# Editing a minibinder against a Tsi6 domain-containing protein

The target is a Tsi6 domain-containing protein.

Target sequence: MIKLNNLSTDLKHVTVEYLDIVNYEIARENICGYIFLLSRLSKDAEPTEKMQMESKVQDLIYYRDNLQIEDKDNIQKVLNTLIPEYQAEQNNQTAKKN

Starting binder sequence: MDPKLEKLLEKNFEATANKPNGGNEFMRLLAQQVEPDESVFLQMKAFLEEKAKDPKYRRFSERNLRRLERVWEYVKKYQ

In silico complex, binder last:
Amino acid sequence: MIKLNNLSTDLKHVTVEYLDIVNYEIARENICGYIFLLSRLSKDAEPTEKMQMESKVQDLIYYRDNLQIEDKDNIQKVLNTLIPEYQAEQNNQTAKKN
Amino acid sequence: MDPKLEKLLEKNFEATANKPNGGNEFMRLLAQQVEPDESVFLQMKAFLEEKAKDPKYRRFSERNLRRLERVWEYVKKYQ
């Protein structure tokens, strides 16, 4: 699981290319999707699971709001780790409803 | 529309539009293949608007339209 509080804070000399912009928008959009999914699931979850989901939602909100477009390493971590985690949870929910 | 761009857009659309997370892939493939300028942006927008007319692809196309518009705002900032 990605460590959500390990964000870069001094990136003012990093060059941003077009692919970086596309990757950043994909990363932010999918973090938002994961926030929405977990928020919806937490409403019906058992108390312990609900608390864990709500904590993760807060971590994801912080990460989304503070992820910088110049932070290429953390954007890659979202693309390679967090988005697959989100997709796995979406697939799990689709399987439960089938 | 530029025929080379149209062929590329069709190829990437066909490769991704029926995949569960293909929208991420569609935009990333295009980003590796085209240089962004206003003419290219407007043609990509028109392409996705046309695809959105088909109910089968409406959600995919509209999601990528919104994504494209957000990307273009950043492109203008960094160019």

Every structure and binding outcome here comes from computation rather than experiment.

1. With Q32E/V71I in place, the binder is predicted to bind about as well as the starting design. In the binder's helix 2, Gln32 rests against target Leu19, whereas glutamate finds no lasting partner. In helix 4, Ile71 meets the same target residues as valine did: Tyr18, Ile21, Val22 and Glu25. This largely hydrophobic patch seems to have room for another carbon, although the two edits could be offsetting each other. The starting design stays.

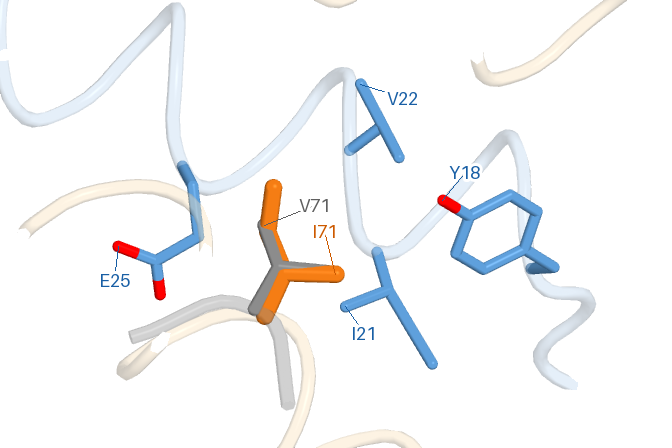
V71I beside target Tyr18, Ile21, Val22 and Glu25, with the old side chain in gray, the new one in orange and target residues in blue. Here and below, any dashes link polar atoms that lie close in one sampled model; a bond that most other predictions lack is treated as absent in the text.

2. For R28E/A31L, the computed verdict is detrimental, and neither edit is kept. Both lie in helix 2, where binder Arg28 hydrogen-bonds to target Asn23 and lies along Ile26, while binder Ala31 nestles against target Tyr18, Leu19 and Val22. The variant cannot be placed reliably on the target, so there are no new contacts to read. Glutamate gives up arginine's reach and hydrogen-bond donors, and leucine may crowd the alanine site; either could be responsible.

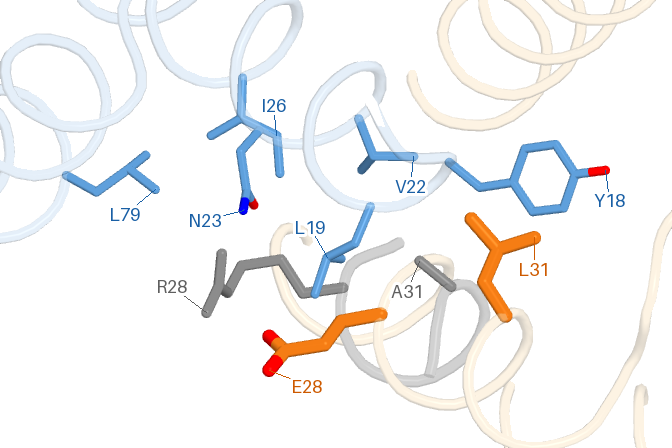
R28E and A31L with target Tyr18, Leu19, Val22, Asn23 and Ile26.

3. The G23A variant is predicted to bind better and becomes the best design so far. Neither glycine nor alanine at this helix 2 position holds a contact with the target. Nearby, binder Met27 now meets target Val22, while binder Tyr74 and Tyr78 lose target Ile69 and Val16, respectively. Those shifts do not obviously explain the gain. Alanine favors a helix much more than glycine does, so my guess is that it steadies this part of the binding surface.

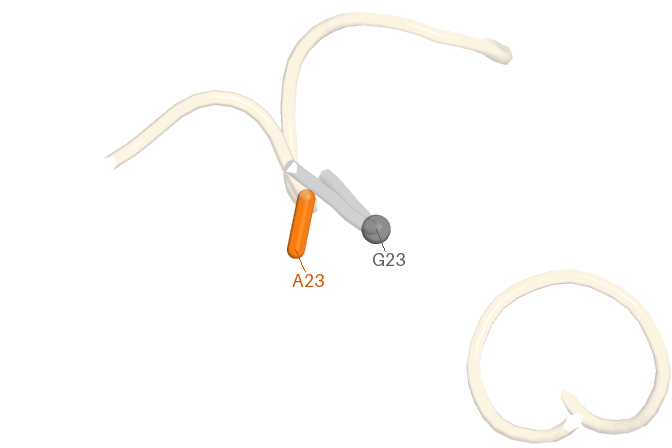
G23A, with no target residue close enough to be drawn.

4. Variant E35P comes out as affinity-preserving in the prediction. Binder Glu35, in the loop after helix 2, has no persistent target contact here, and proline only grazes target Tyr18. Binder Tyr74 and Tyr78 recover the contacts just lost, without apparent benefit. The loop seems to tolerate proline's backbone restriction, but the edit is not carried forward.

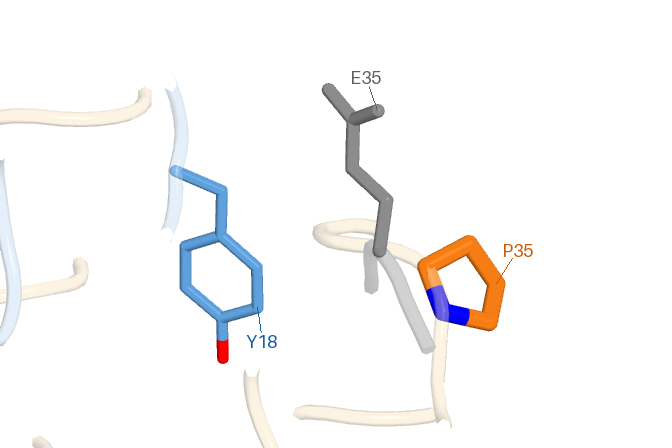
E35P near target Tyr18.

5. The predicted effect of R67K/V71R is much weaker binding, and the pair is discarded. In helix 4, binder Arg67 lies against target Ile26 and forms a salt bridge with Glu29, while binder Val71 covers target Tyr18, Ile21, Val22 and Glu25. The variant yields no trustworthy binding arrangement. Lysine retains the charge at 67, so I suspect the long, charged arginine pushed into a mostly nonpolar site at 71, but the edits are not tested separately.

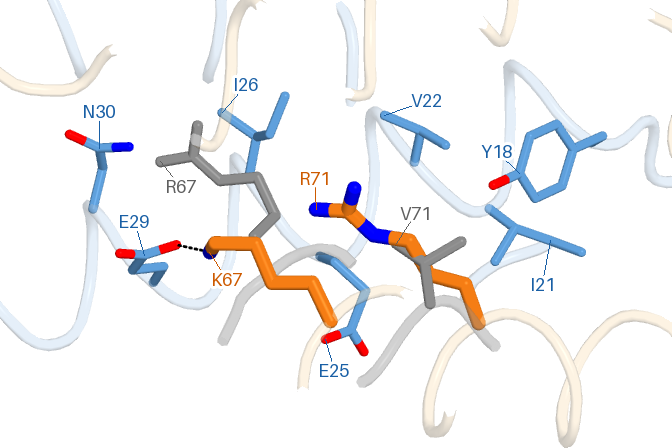
R67K and V71R with target Tyr18, Ile21, Val22, Glu25, Ile26 and Glu29.

6. With E6Q, the modelled interface is about equal to that of the best design so far. Position 6 is in the binder's helix 1, and neither side chain engages the target. Removing a negative charge away from the interface appears to matter little, and Glu6 stays.

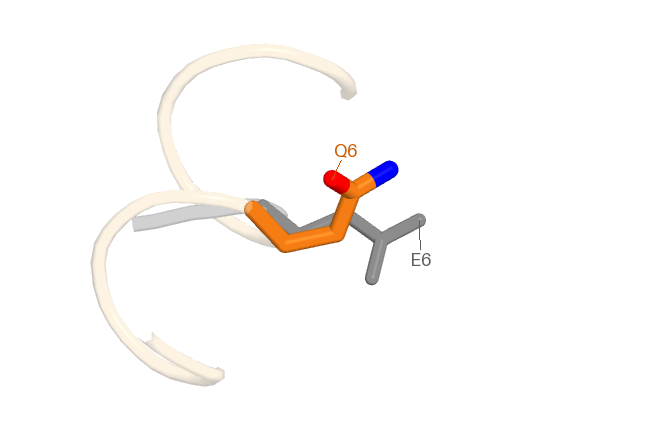
E6Q, which has no target residue near enough to show.

7. With A31E in place, the binder is expected to bind far worse, so the edit is rejected. Binder Glu31 touches the same target residues as alanine: Tyr18, Leu19 and Val22. The neighbors are unchanged, but they now face a larger side chain with a carboxylate, which probably has to shed water without finding a compensating charge. A few contacts gained along the binder's helix 4 do not make up for it.

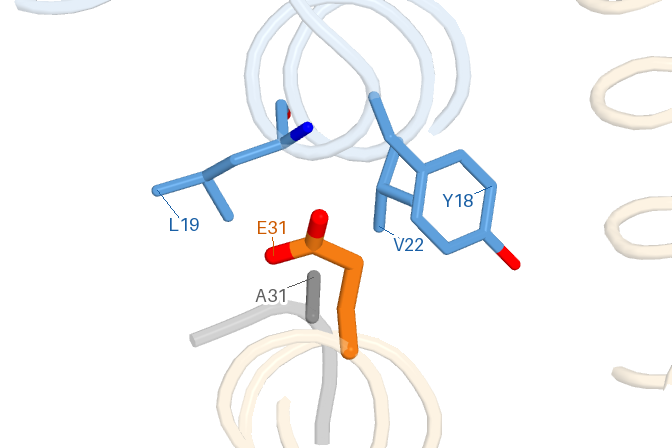
A31E against target Tyr18, Leu19 and Val22.

8. For A31V, the predicted verdict is detrimental, though less severely than for glutamate. Valine again meets target Tyr18, Leu19 and Val22; binder Arg28 picks up target Leu19, but binder Val71 loses target Tyr18. Since even a modest nonpolar replacement fares worse, size probably matters here as well as charge, and valine's branching also suits a helix less well. The leucine result in design 2 fits this reading, though it came with another edit. Ala31 stays.

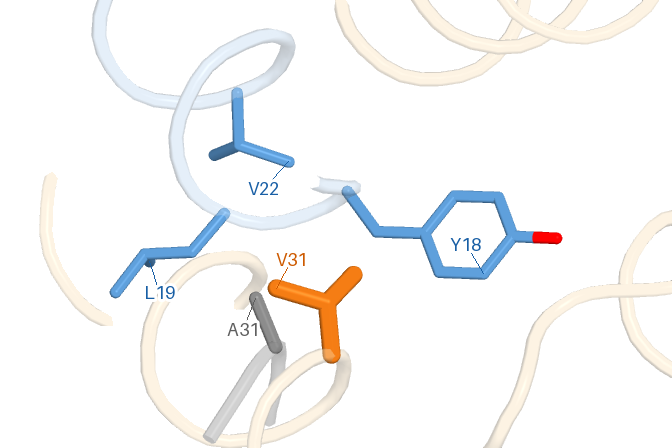
A31V against target Tyr18, Leu19 and Val22.

9. The Y78F variant brings no predicted gain or loss. At the end of the binder's helix 4, Tyr78 leans on target Ile69. Phenylalanine keeps no regular target contact, and binder Tyr74 reaches that isoleucine instead. The hydroxyl at 78 therefore seems to contribute little, and the best design so far is unchanged.

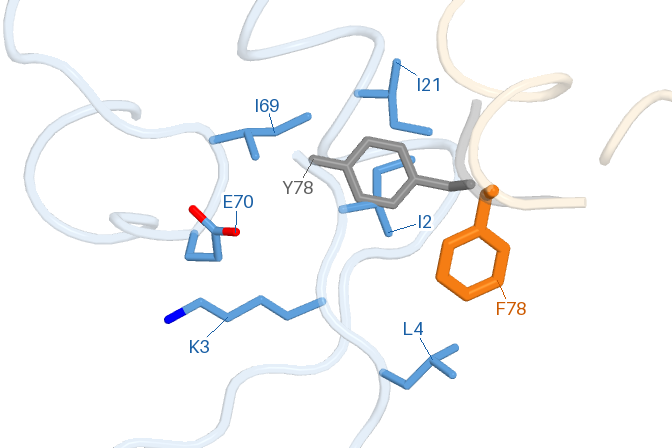
Y78F with nearby target residues, including Ile21, Ile69 and Glu70.

10. Variant M44R/V75A is predicted to be affinity-lowering and is set aside. Binder Met44, in helix 3, only brushes target Tyr18, and arginine makes a hydrogen bond to it. In helix 4, Ala75 still touches that tyrosine, but offers less nonpolar surface than valine. Among other shifts, binder Ala31 loses target Leu19 and binder Arg67 loses target Ile26. Looser packing may outweigh the new hydrogen bond, although I cannot assign the loss to either edit.

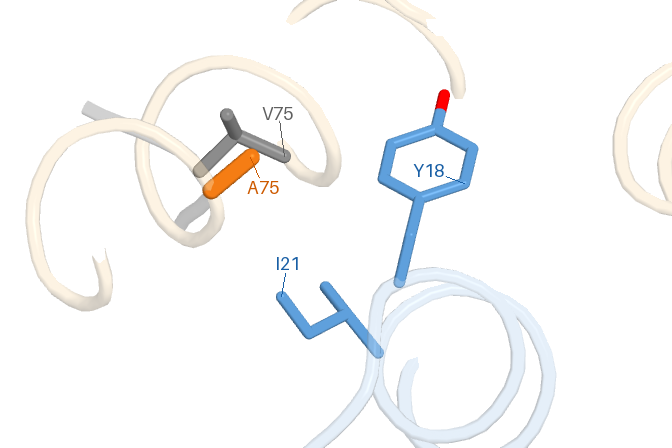
V75A beside target Tyr18 and Ile21.

11. The expected effect of Y74L/Y78Q is stronger binding, and both edits join G23A in the best design so far. Binder Tyr74 lies against target Ile21 and Tyr24; leucine keeps both and adds Glu25. One turn along helix 4, Tyr78 rests on target Ile69, whereas glutamine only skims Val16, Ile21 and Ile69. Binder Arg70 also gains a salt bridge to target Glu29. Replacing two bulky rings may let the helix settle more closely, but this design alone cannot apportion the credit.

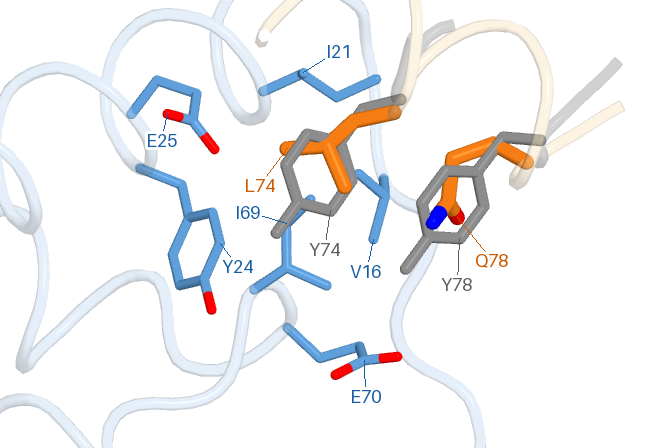
Y74L and Y78Q with target Val16, Ile21, Tyr24, Glu25 and Ile69.

12. With L74Y, the modelled interface is worse than that of the best design so far. This restores the tyrosine while retaining Gln78, so it isolates binder position 74. Leucine contacts target Ile21, Tyr24 and Glu25; tyrosine keeps Ile21 and reaches Ile69, but loses the other two. The compact aliphatic side chain apparently fits this stretch of target helix better, and Leu74 stays.

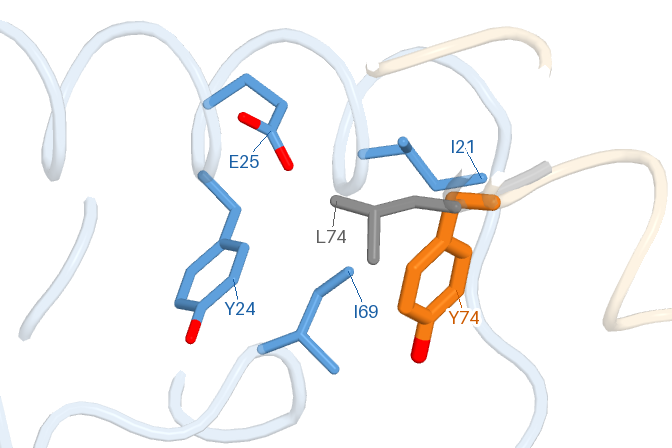
L74Y among target Ile21, Tyr24, Glu25 and Ile69.

13. With N24F in place, the binder is predicted to bind worse. Binder Asn24, in helix 2, sits against target Ile26 and hydrogen-bonds to Asn30. Phenylalanine touches both, but cannot make that bond. Extra hydrophobic surface seems a poor exchange for a matched polar partner, so asparagine is retained.

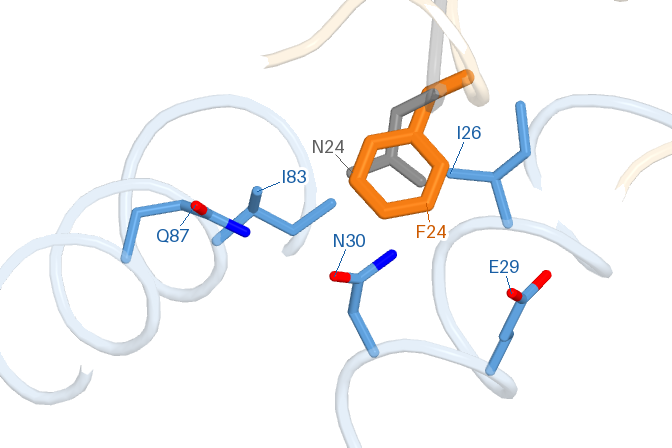
N24F with target Ile26, Asn30 and their neighbors.

14. For V34T, the computed verdict is inconsequential. Binder residue 34, in the loop after helix 2, makes only glancing contact with target Tyr18 as either valine or threonine. The two have nearly the same shape, and a hydroxyl is presumably easy to accommodate at the rim of the interface. The edit is not adopted.

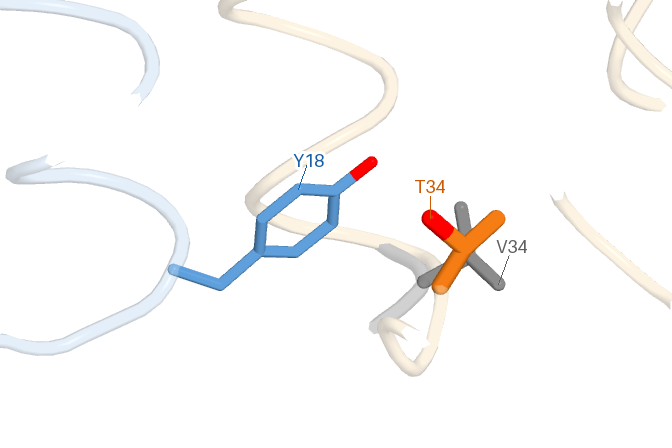
V34T near target Tyr18.

15. The M27L/E35R variant is expected to neither gain nor lose affinity. In helix 2, binder Met27 rests on target Val22, which leucine only just reaches. In the loop, binder Glu35 lies against target Tyr18 in the best design so far, and arginine makes lighter contact. Neither contact looks critical, and the tolerance of a charge reversal at 35 agrees with the earlier proline result. Neither edit is kept.

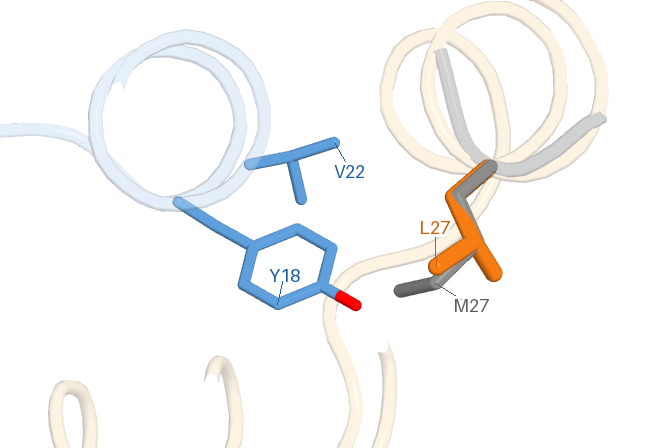
M27L near target Val22 and Tyr18.

16. Variant R67Y/R70N comes out as affinity-lowering in the prediction, and both edits are dropped. On helix 4, binder Arg67 forms a salt bridge with target Glu29, and binder Arg70 with both Glu25 and Glu29. Tyr67 keeps the contact with target Ile26, lies against Glu29 and hydrogen-bonds to Asn30, while Asn70 hydrogen-bonds to Glu25. Binder Arg66 steps in to pair with target Glu29. Even so, neutral side chains seem to serve this acidic patch less well than the two arginines, whose separate contributions remain unknown.

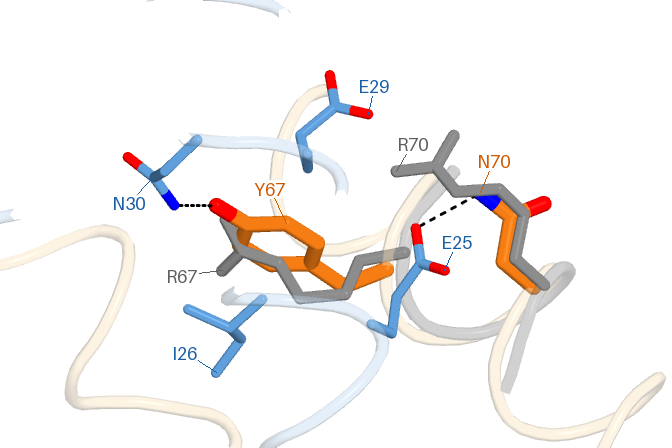
R67Y and R70N facing target Glu25, Ile26, Glu29 and Asn30.

17. The predicted effect of V71L is stronger binding, and the edit is carried forward. In the best design so far, binder Val71 contacts target Tyr18, Val22 and Glu25; leucine trades Tyr18 for Ile21. Binder Arg67 gains a salt bridge to target Glu25 and binder Gln78 settles against target Ile21, while binder Met27 loses target Val22. Leucine branches farther from the backbone than valine or isoleucine and is a better helix former, which may help seat helix 4. Isoleucine brought no gain in design 1, though in a different background and alongside another edit.

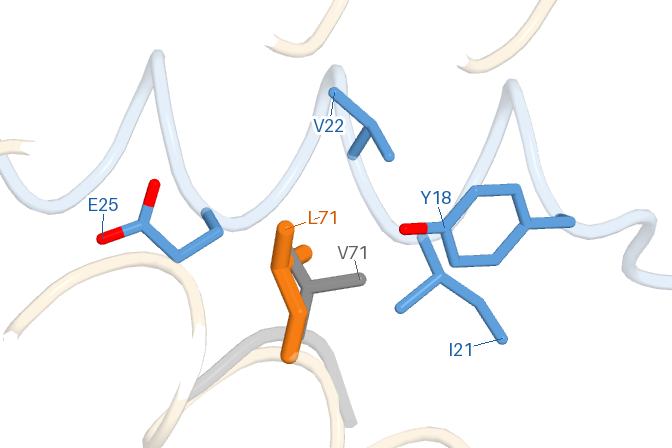
V71L against target Tyr18, Ile21, Val22 and Glu25.

The best design overall is design 17, which carries G23A/V71L/Y74L/Y78Q. Its interface is modelled with confidence, and it is predicted to bind far better than the starting design.

Final binder sequence: MDPKLEKLLEKNFEATANKPNGANEFMRLLAQQVEPDESVFLQMKAFLEEKAKDPKYRRFSERNLRRLERLWELVKKQQ

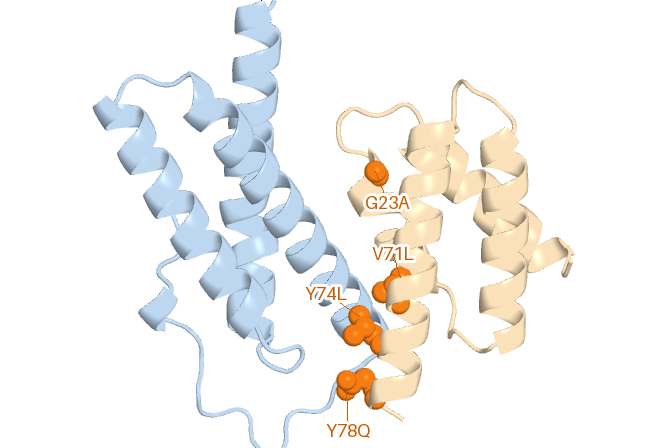
The whole final complex, with the target in pale blue, the binder in pale orange and side chains that differ from the start as orange spheres.

The predictions favor a binder that lays helices 2 and 4 across the target's nonpolar patch at Tyr18, Leu19, Ile21 and Val22. Binder position 31 should stay as small as alanine, since valine and especially glutamate are disfavored. At binder positions 71 and 74, leucine is preferred, over valine and tyrosine respectively, to cover target Ile21, Val22, Tyr24 and Glu25. Binder Val75 is worth keeping against target Tyr18, and arginine at 71 is best avoided, though both lessons rest on paired edits.

Beside that patch, the predictions favor matched polar chemistry. Binder Arg63, Arg67 and Arg70 supply positive charge to target Glu25 and Glu29, and replacing the latter two together with neutral residues lowers predicted affinity. Binder Asn24 hydrogen-bonds to target Asn30, a role phenylalanine cannot fill, and binder Arg28 does the same for target Asn23. Alanine is favored over glycine at binder position 23, probably for the sake of the helix. Binder positions 6, 34, 35 and 78 appear more permissive, and 78 needs no aromatic ring.